# Varying a nanobody against an Enterococcus ParA family protein

Target, a ParA family protein from Enterococcus: MVAKKYVIGNFKGGVGKSTCAQMLGFESAVNEGKRTLIIDLDMQGNTSDVMNLTHMNFTNEEGGGEGEPIVYENTVTDVLINNLPPKEAVYKVINNLYILPADMSFEMYDDWIKGQYNDSLSQFKYMKEKLEPLFDEFDVIYLDVPPSISVYSKSAMYIADWAIVVLQTQVKSMRNAMQYLEYMDFFVKEFDT

Starting nanobody (numbered sequentially along the chain): QVQLVESGGGLVQAGGSLRLSCAVSGRPLSYFSSGWFRQAPGKEREFVATISSSGDRTLYADSVKGRFTISRDTAKNMVFLQMNSLKIEDTALYYCAVSLTRNPKLFAQPQYVNYWGQGTQVTVSS

Structure prediction before any mutation:
């Protein structure tokens, strides 16, 4: 069956988005036993770094030291810009939990995709088509995006079945989350997704 | 717009040295694996050397190991190739190249290079 796909977002950084992605990924993989993929679409790569720490902590041997880090040879940039098969950029973090990592090279994607397609819908469809081979390989996919409205977050909204809006208990976070939900409603109506 | 401009090519006697430079503009060099390819007349473009985007990994073609050294200056956004003990067979048009891949083995394949320079001629005479 096709994976259930979730975009994790908010307008503002610093609201614990990467932590939320880690916790949701871990819950799906460990407690629910689902084959779970996190696709990092944030060029800062914070979630990719957190997944590496998770790997090191959970593969720790009986000696009490940290396990070996994952060497991310390939990233989402290779998949989308260099046409690398997406499975070659997927790394196992722990049992049932996988990451497709990002780094700062992914900043180039914004200019690159706009050079490939003049219209937004074609840009979003491109990302979906390139990632689509992964959709049958996993039960759950989390798309982790930058904390702004951008080609990264919009493409993820186009791909995802559901959105997870990260909140803090402050009034300011509530306004940001409501603005994000309002934009998502517009996006669904504009792009029929 | 990423642009690459090479300099430092020229004529040199066998056994001599040259240093090629490549100025990268448009984006920080830290985004890219950087390197050099070369093309002799009638031959396909071949990989020479690369340095990873983090600067901690290098890869050289077997034909240049021990003679050529790749380096970069991220503050000046420049890539360098120090070519020592030059041989006649090193004569070629040398291209600066950058790739968004961090994997040196992918960089070594021309289809994974995202941006190319115009090339600078190196001619080694006997």
């Amino acid at each position: 069956m096709v994976a259930k796909k979730y975009v994790i977002g908010n307008f503002k950084g610093g609201v614990g988005k990467s932590t939320c992605a880690q916790m949701l990924g871990f819950e799906s993989a460990v407690n629910e036993g689902k084959r779970t993929l996190i696709i990092d679409l944030d060029m800062q790569g914070n979630t990719s770094d957190v997944m590496n720490l998770t790997h090191m902590n959970f593969t720790n041997e009986e000696g009490g030291g940290e396990g070996e880090p994952i060497v991310y040879e390939n990233t989402v940039t290779d998949v989308l810009i260099n046409n690398l098969p997406p499975k070659e950029a997927v790394y196992k973090v722990i049992n049932n939990l996988y990451i497709l990592p990002a780094d700062m090279s992914f900043e180039m994607y914004d200019d690159w995709i706009k050079g490939q397609y003049n219209d937004s819908l074609s840009q979003f469809k491109y990302m979906k088509e390139k990632l689509e081979p992964l959709f049958d390989e996993f039960d759950v996919i989390y798309l982790d995006v930058p904390p702004s409205i951008s080609v990264y977050s919009k493409s993820a909204m186009y791909i995802a079945d559901w959105a997870i809006v990260v909140l803090q208990t402050q009034v300011k976070s509530m306004r940001n989350a409501m603005q994000y939900l309002e934009y998502m409603d517009f996006f669904v109506k504009e792009f029929d997704t | 717009q990423v642009q690459l401009v090479e300099s430092g090519g020229g004529l040199v006697q066998a056994g001599g040295s040259l240093r090629l430079s490549c100025a990268v503009s448009g984006r920080p060099l830290s985004y890219f694996s950087s390197g050099w390819f070369r093309q002799a007349p009638g031959k396909e473009r071949e990989f020479v050397a690369t340095i990873s985007s983090s600067g901690d990994r290098t890869l050289y073609a077997d034909s240049v190991k021990g003679r050529f050294t790749i380096s970069r200056d991220t503050a000046k956004n420049m890539v360098f190739l120090q070519m020592n003990s030059l041989k006649i067979e090193d004569t070629a048009l040398y291209y600066c190249a950058v790739s968004l891949t961090r994997n040196p083995k992918l960089f070594a394949q021309p289809q994974y290079v995202n941006y190319w320079g115009q090339g600078t001629q190196v001619t080694v005479s006997s």

Every structure and binding change here is predicted by a computational model, not measured.

## D56G/L100F/N103S/Q111K

Q: Binder Leu100 packs against target Thr77, Ile81, Ser105 and Met108, while binder Asn103 touches target Glu73 and hydrogen-bonds to Asn74. Binder Asp56 and Gln111 make no lasting contact. True or false: D56G/L100F/N103S/Q111K boosts predicted affinity.

A: True, predicted affinity rises, and all four substitutions carry forward. Phe100 meets the same residues, perhaps filling the patch better, though its contribution isn't isolated. Ser103 keeps only Glu73, and binder Thr101 picks up a hydrogen bond to Asn74.

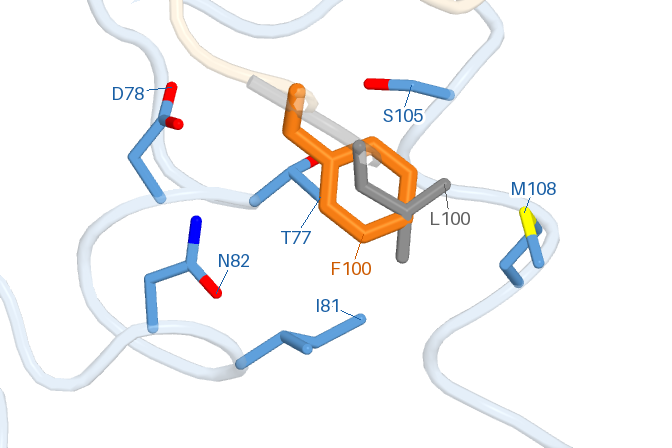
L100F near target Thr77, Ile81, Ser105 and Met108, with the old side chain gray, the new one orange and target residues blue. Here and below, any dashes link polar atoms that lie close in one sampled model; only those that persist from model to model count as bonds in the text.

## S54V

Q: Binder Ser54, in CDR2, has no stable target contact. What is the model's verdict on S54V: tighter, looser or the same?

A: Tighter, it predicts, making this the best design so far. Val54 grazes target Val71 and Tyr72, while binder Phe32 loses contact with target Met108. A little added hydrophobic contact may explain the gain.

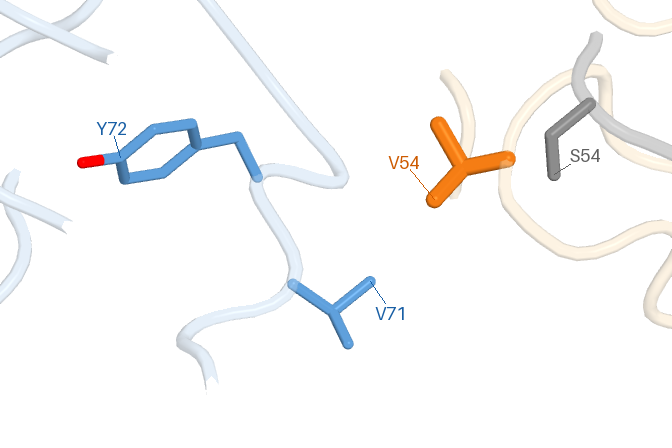
S54V beside target Val71 and Tyr72.

## R27S

Q: Binder Arg27, in CDR1, forms a salt bridge with target Glu107 and rests against Met108. Could you help me understand how R27S affects recognition?

A: Predicted recognition suffers, so arginine stays. Ser27 still touches Met108, but the lost charge pairing probably accounts for the drop.

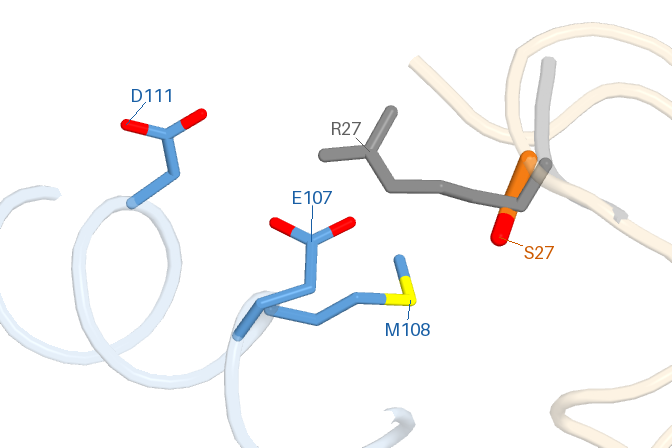
R27S beside target Glu107, Met108 and Asp111.

## T101L

Q: Binder Thr101, in CDR3, hydrogen-bonds to target Asn74 and, through its backbone, Asp78. Does the T101L variant bind more tightly than the best design so far?

A: No, it is predicted to bind far less tightly and is dropped. The model cannot place it reliably. Leucine is larger and lacks a hydroxyl, so it likely fits this polar spot poorly.

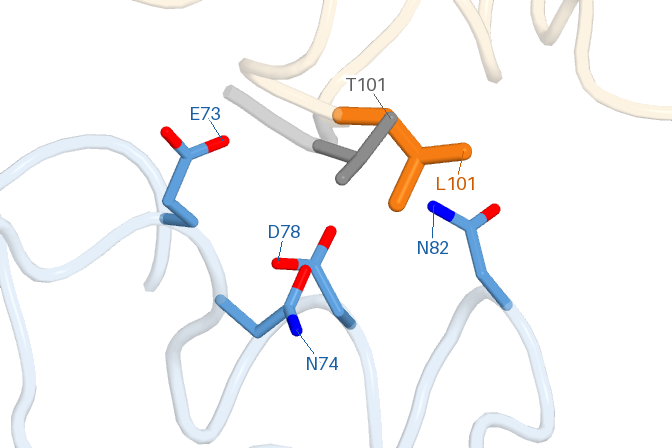
T101L near target Asn74, Asp78 and Asn82.

## Y31W/R102L/S103I/P104Q

Q: Binder Tyr31 lies against target Met104, Ser105, Glu107 and Met108, hydrogen-bonding to Glu107. Binder Arg102, Ser103 and, faintly, Pro104 touch target Glu73, and Arg102 also pairs with target Asp103. How would Y31W/R102L/S103I/P104Q change engagement?

A: It greatly weakens predicted engagement and is set aside. No dependable binding arrangement emerges. Removing the tyrosine hydroxyl and the arginine charge could both hurt.

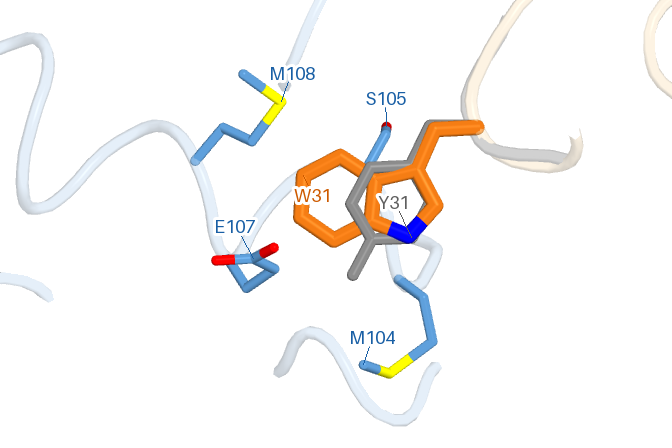
Y31W overlaid on the earlier design's pose, near target Met104, Glu107 and Met108.

## P104I

Q: Binder Pro104, in CDR3, just brushes target Glu73. I only have budget for variants expected to improve binding. Does P104I qualify?

A: It doesn't; predicted binding falls, and proline stays. Ile104 makes no lasting contact. So small a contact change explains little, but proline's rigidity may help shape the loop.

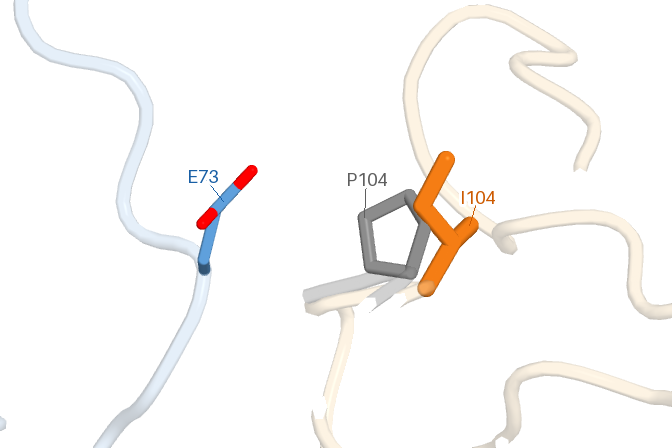
P104I beside target Glu73.

## Y31W/L106I

Q: Binder Tyr31 covers the target helix around Met108 and hydrogen-bonds to its Glu107. Binder Leu106 skims target Asn74 and Leu84. True or false: Y31W/L106I boosts predicted affinity.

A: False; predicted affinity falls sharply, and neither substitution is kept. Trp31 retains the packing without the hydrogen bond, and Ile106 adds a faint contact with target Glu88. The missing bond or tryptophan's bulk may be responsible, though L106I could contribute.

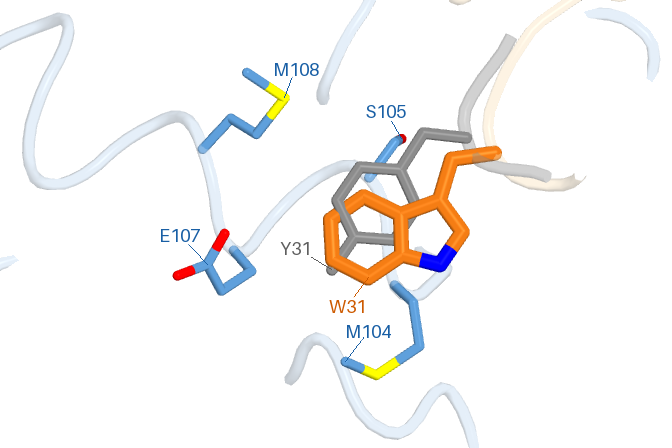
Y31W beside target Met104, Ser105, Glu107 and Met108.

## R102K/P110G

Q: Binder Arg102 forms a salt bridge with target Asp103 and contacts Glu73, including a hydrogen bond between backbones. Binder Pro110 has no regular partner. Your verdict on R102K/P110G: tighter, looser or the same?

A: Tighter, by prediction, and both carry forward. Lys102 preserves arginine's contacts, and binder Tyr112 gains a backbone hydrogen bond to target Asn82. Glycine may let CDR3 settle differently, or lysine may fit better.

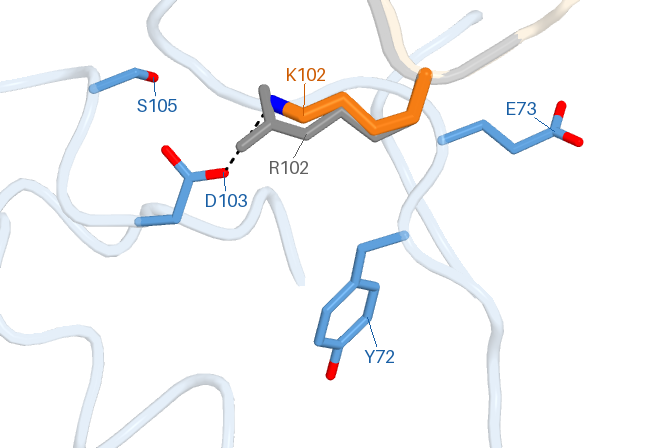
R102K near target Glu73 and Asp103.

## Y112F/Y115E

Q: Late in CDR3, binder Tyr112 leans on target Asn82 and Leu84, and binder Tyr115 on target Met108. I wonder what Y112F/Y115E does to recognition?

A: Modelled recognition suffers, so both tyrosines stay. Phe112 keeps Leu84 and the backbone bond to Asn82 but stops packing against Asn82, while Glu115 loses Met108. The thinner Asn82 contact or a negative charge near an acidic helix could be the cost.

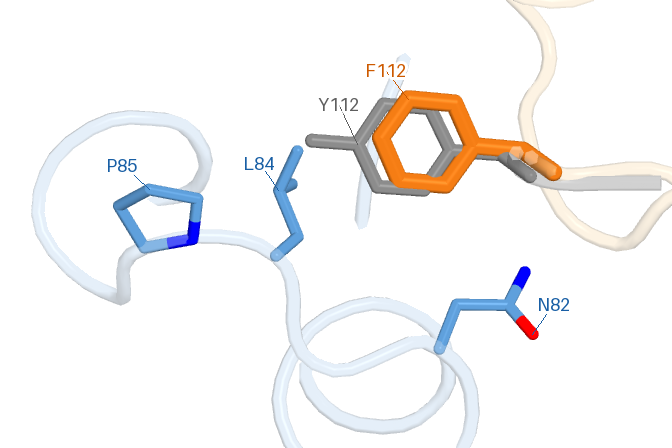
Y112F beside target Asn82, Leu84 and Pro85.

## R27Y/Y31H/K102L/S103K

Q: Binder Arg27 and Tyr31 bond to target Glu107, binder Lys102 pairs with target Asp103, and binder Ser103 touches target Glu73. Does R27Y/Y31H/K102L/S103K bind more tightly than the best design so far?

A: No, predicted binding is far weaker, and the variant is dropped. Its placement is uncertain, plausibly because neither tyrosine nor leucine can maintain the salt bridges.

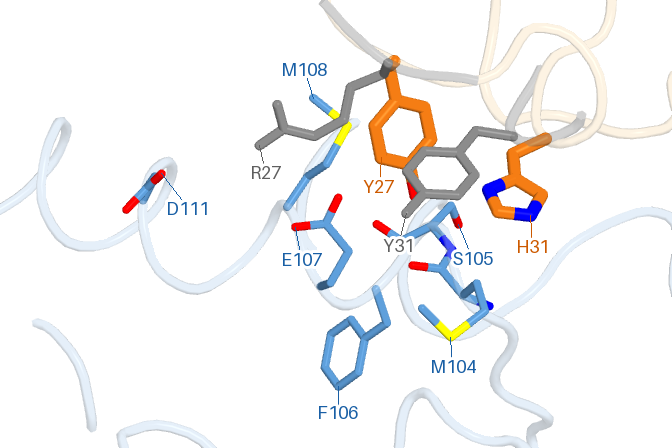
R27Y/Y31H overlaid on the earlier design's pose, near target Glu107, Met108 and Asp111.

## Y31N/R57S/S103R/N114H

Q: Binder Tyr31 and Asn114 hydrogen-bond to target Glu107 and Asn82, respectively. Binder Arg57 forms a salt bridge with target Glu73, which binder Ser103 also touches. How would Y31N/R57S/S103R/N114H change engagement?

A: Computed engagement weakens drastically, and nothing is kept. The model finds no convincing fit. Losing both an aromatic ring and a charge pair may be too much, though no single cause is established.

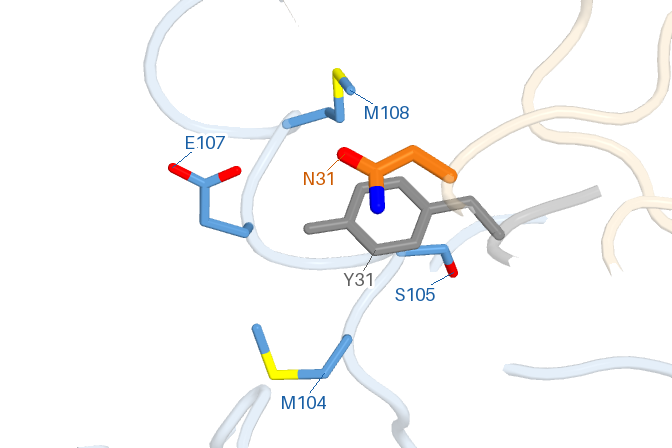
Y31N near target Met104, Glu107 and Met108.

## R57F/F100Y

Q: Binder Arg57 pairs with target Glu73, and binder Phe100 nestles against target Thr77, Ile81, Ser105 and Met108. If I can only afford predicted improvements, does R57F/F100Y qualify?

A: It doesn't; predicted binding drops steeply, and the pair is discarded. There is no trustworthy structure to inspect. Phe57 cannot form a salt bridge, and Tyr100 may push a hydroxyl into a partly hydrophobic patch.

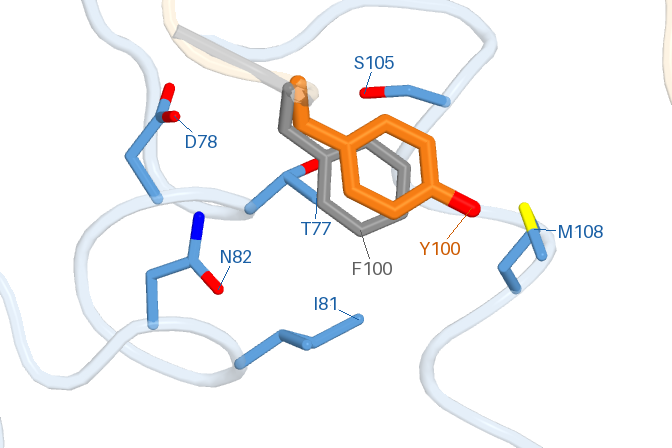
F100Y overlaid on the earlier design's pose, near target Thr77, Ile81 and Met108.

## R27A/R57Q/K102R/P104K

Q: Binder Arg27, Arg57 and Lys102 pair with target Glu107, Glu73 and Asp103, respectively, and binder Pro104 grazes Glu73. True or false: R27A/R57Q/K102R/P104K raises predicted affinity.

A: False; predicted affinity is far lower, so none carries forward. Arg102 keeps its salt bridge, but Ala27 touches only target Met108, and Gln57 and Lys104 lack stable contacts. Binder Tyr115 also leaves Met108. The lost charge pairs are the likeliest cause.

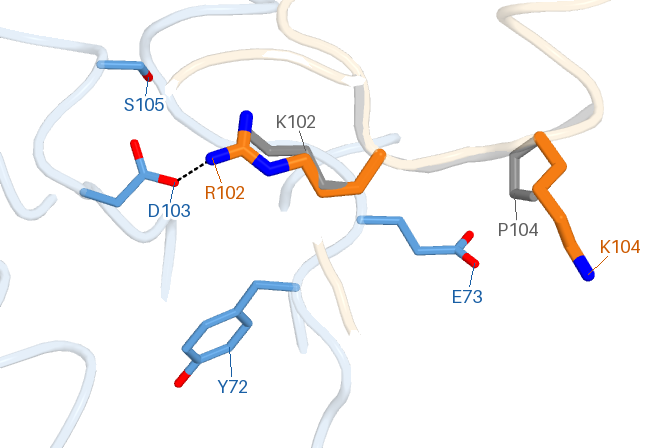
K102R/P104K near target Glu73 and Asp103.

## Y115R

Q: Binder Tyr115 rests on target Met108. What is the verdict on Y115R: tighter, looser or the same?

A: About the same in the model, so the best design so far stands. Arg115 finds no steady partner, suggesting that this Met108 contact is dispensable or that the added positive charge offsets its loss.

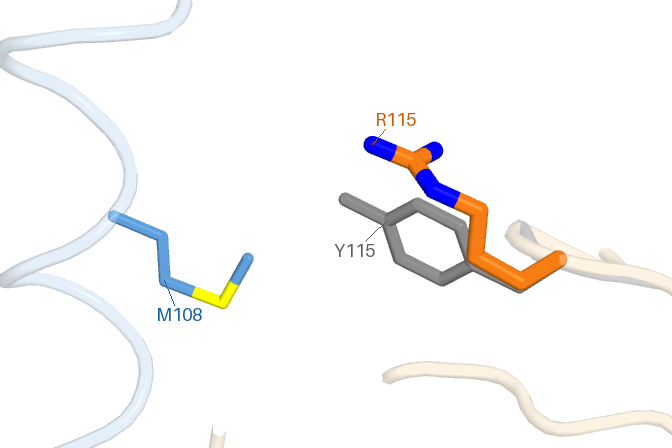
Y115R beside target Met108.

## R57S/F100L/T101L/K102R

Q: Binder Arg57 and Lys102 pair with target Glu73 and Asp103. Binder Phe100 covers the target's Ile81 patch, and binder Thr101 bonds to target Asn74 and Asp78. Could you explain how R57S/F100L/T101L/K102R affects recognition?

A: Predicted recognition suffers badly, and the variant, which cannot be placed reliably, is dropped. Leu100 and Arg102 restore starting residues. T101L was very damaging alone and could suffice here, perhaps compounded by losing Arg57's charge.

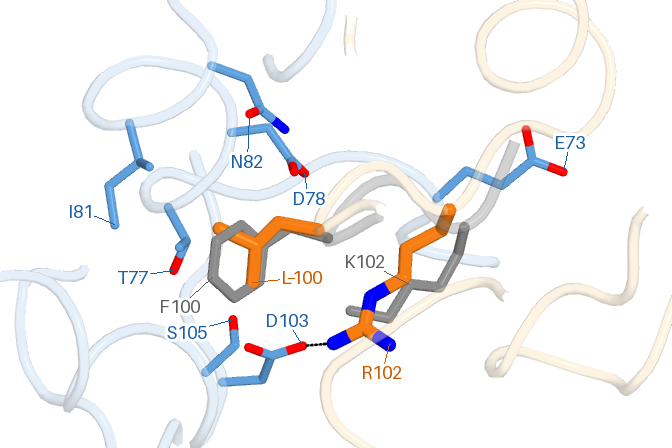
F100L/K102R near target Glu73, Thr77, Ile81 and Asp103.

## The final design

The overall best carries S54V/D56G/L100F/R102K/N103S/P110G/Q111K and is predicted to bind far better than the starting nanobody, with a confidently modelled interface.

Final sequence: QVQLVESGGGLVQAGGSLRLSCAVSGRPLSYFSSGWFRQAPGKEREFVATISSVGGRTLYADSVKGRFTISRDTAKNMVFLQMNSLKIEDTALYYCAVSFTKSPKLFAQGKYVNYWGQGTQVTVSS

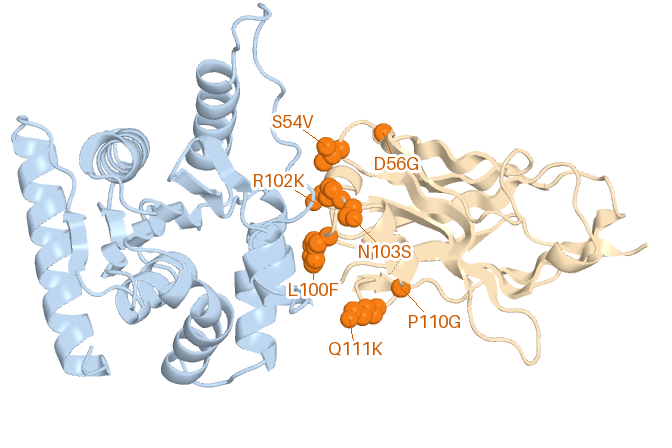
The final complex, with the target pale blue, the binder pale orange and side chains that differ from the start as orange spheres.

## What this target wants

The predictions favor positive side chains facing the target's acidic residues: binder Arg27 at Glu107, Arg57 at Glu73 and Lys102 at Asp103. Arginine also makes that last salt bridge.

On the target's helices, they favor aromatic rings, with binder Phe100 against Ile81 and Met108, and binder Tyr31 combining packing with a hydrogen bond to Glu107. Small polar binder residues, Thr101 and Asn114, supply hydrogen bonds to target Asn74 and Asn82, while binder Tyr112 covers target Asn82 and Leu84. At the binder's edges, the model prefers valine at 54 and proline at 104, and tolerates arginine at 115.

The clearest substitutions to avoid are T101L, R27S and P104I, each predicted to hurt alone. Every variant replacing binder Tyr31 or Arg57 also fares far worse, though always alongside other changes, so the predictions favor keeping both.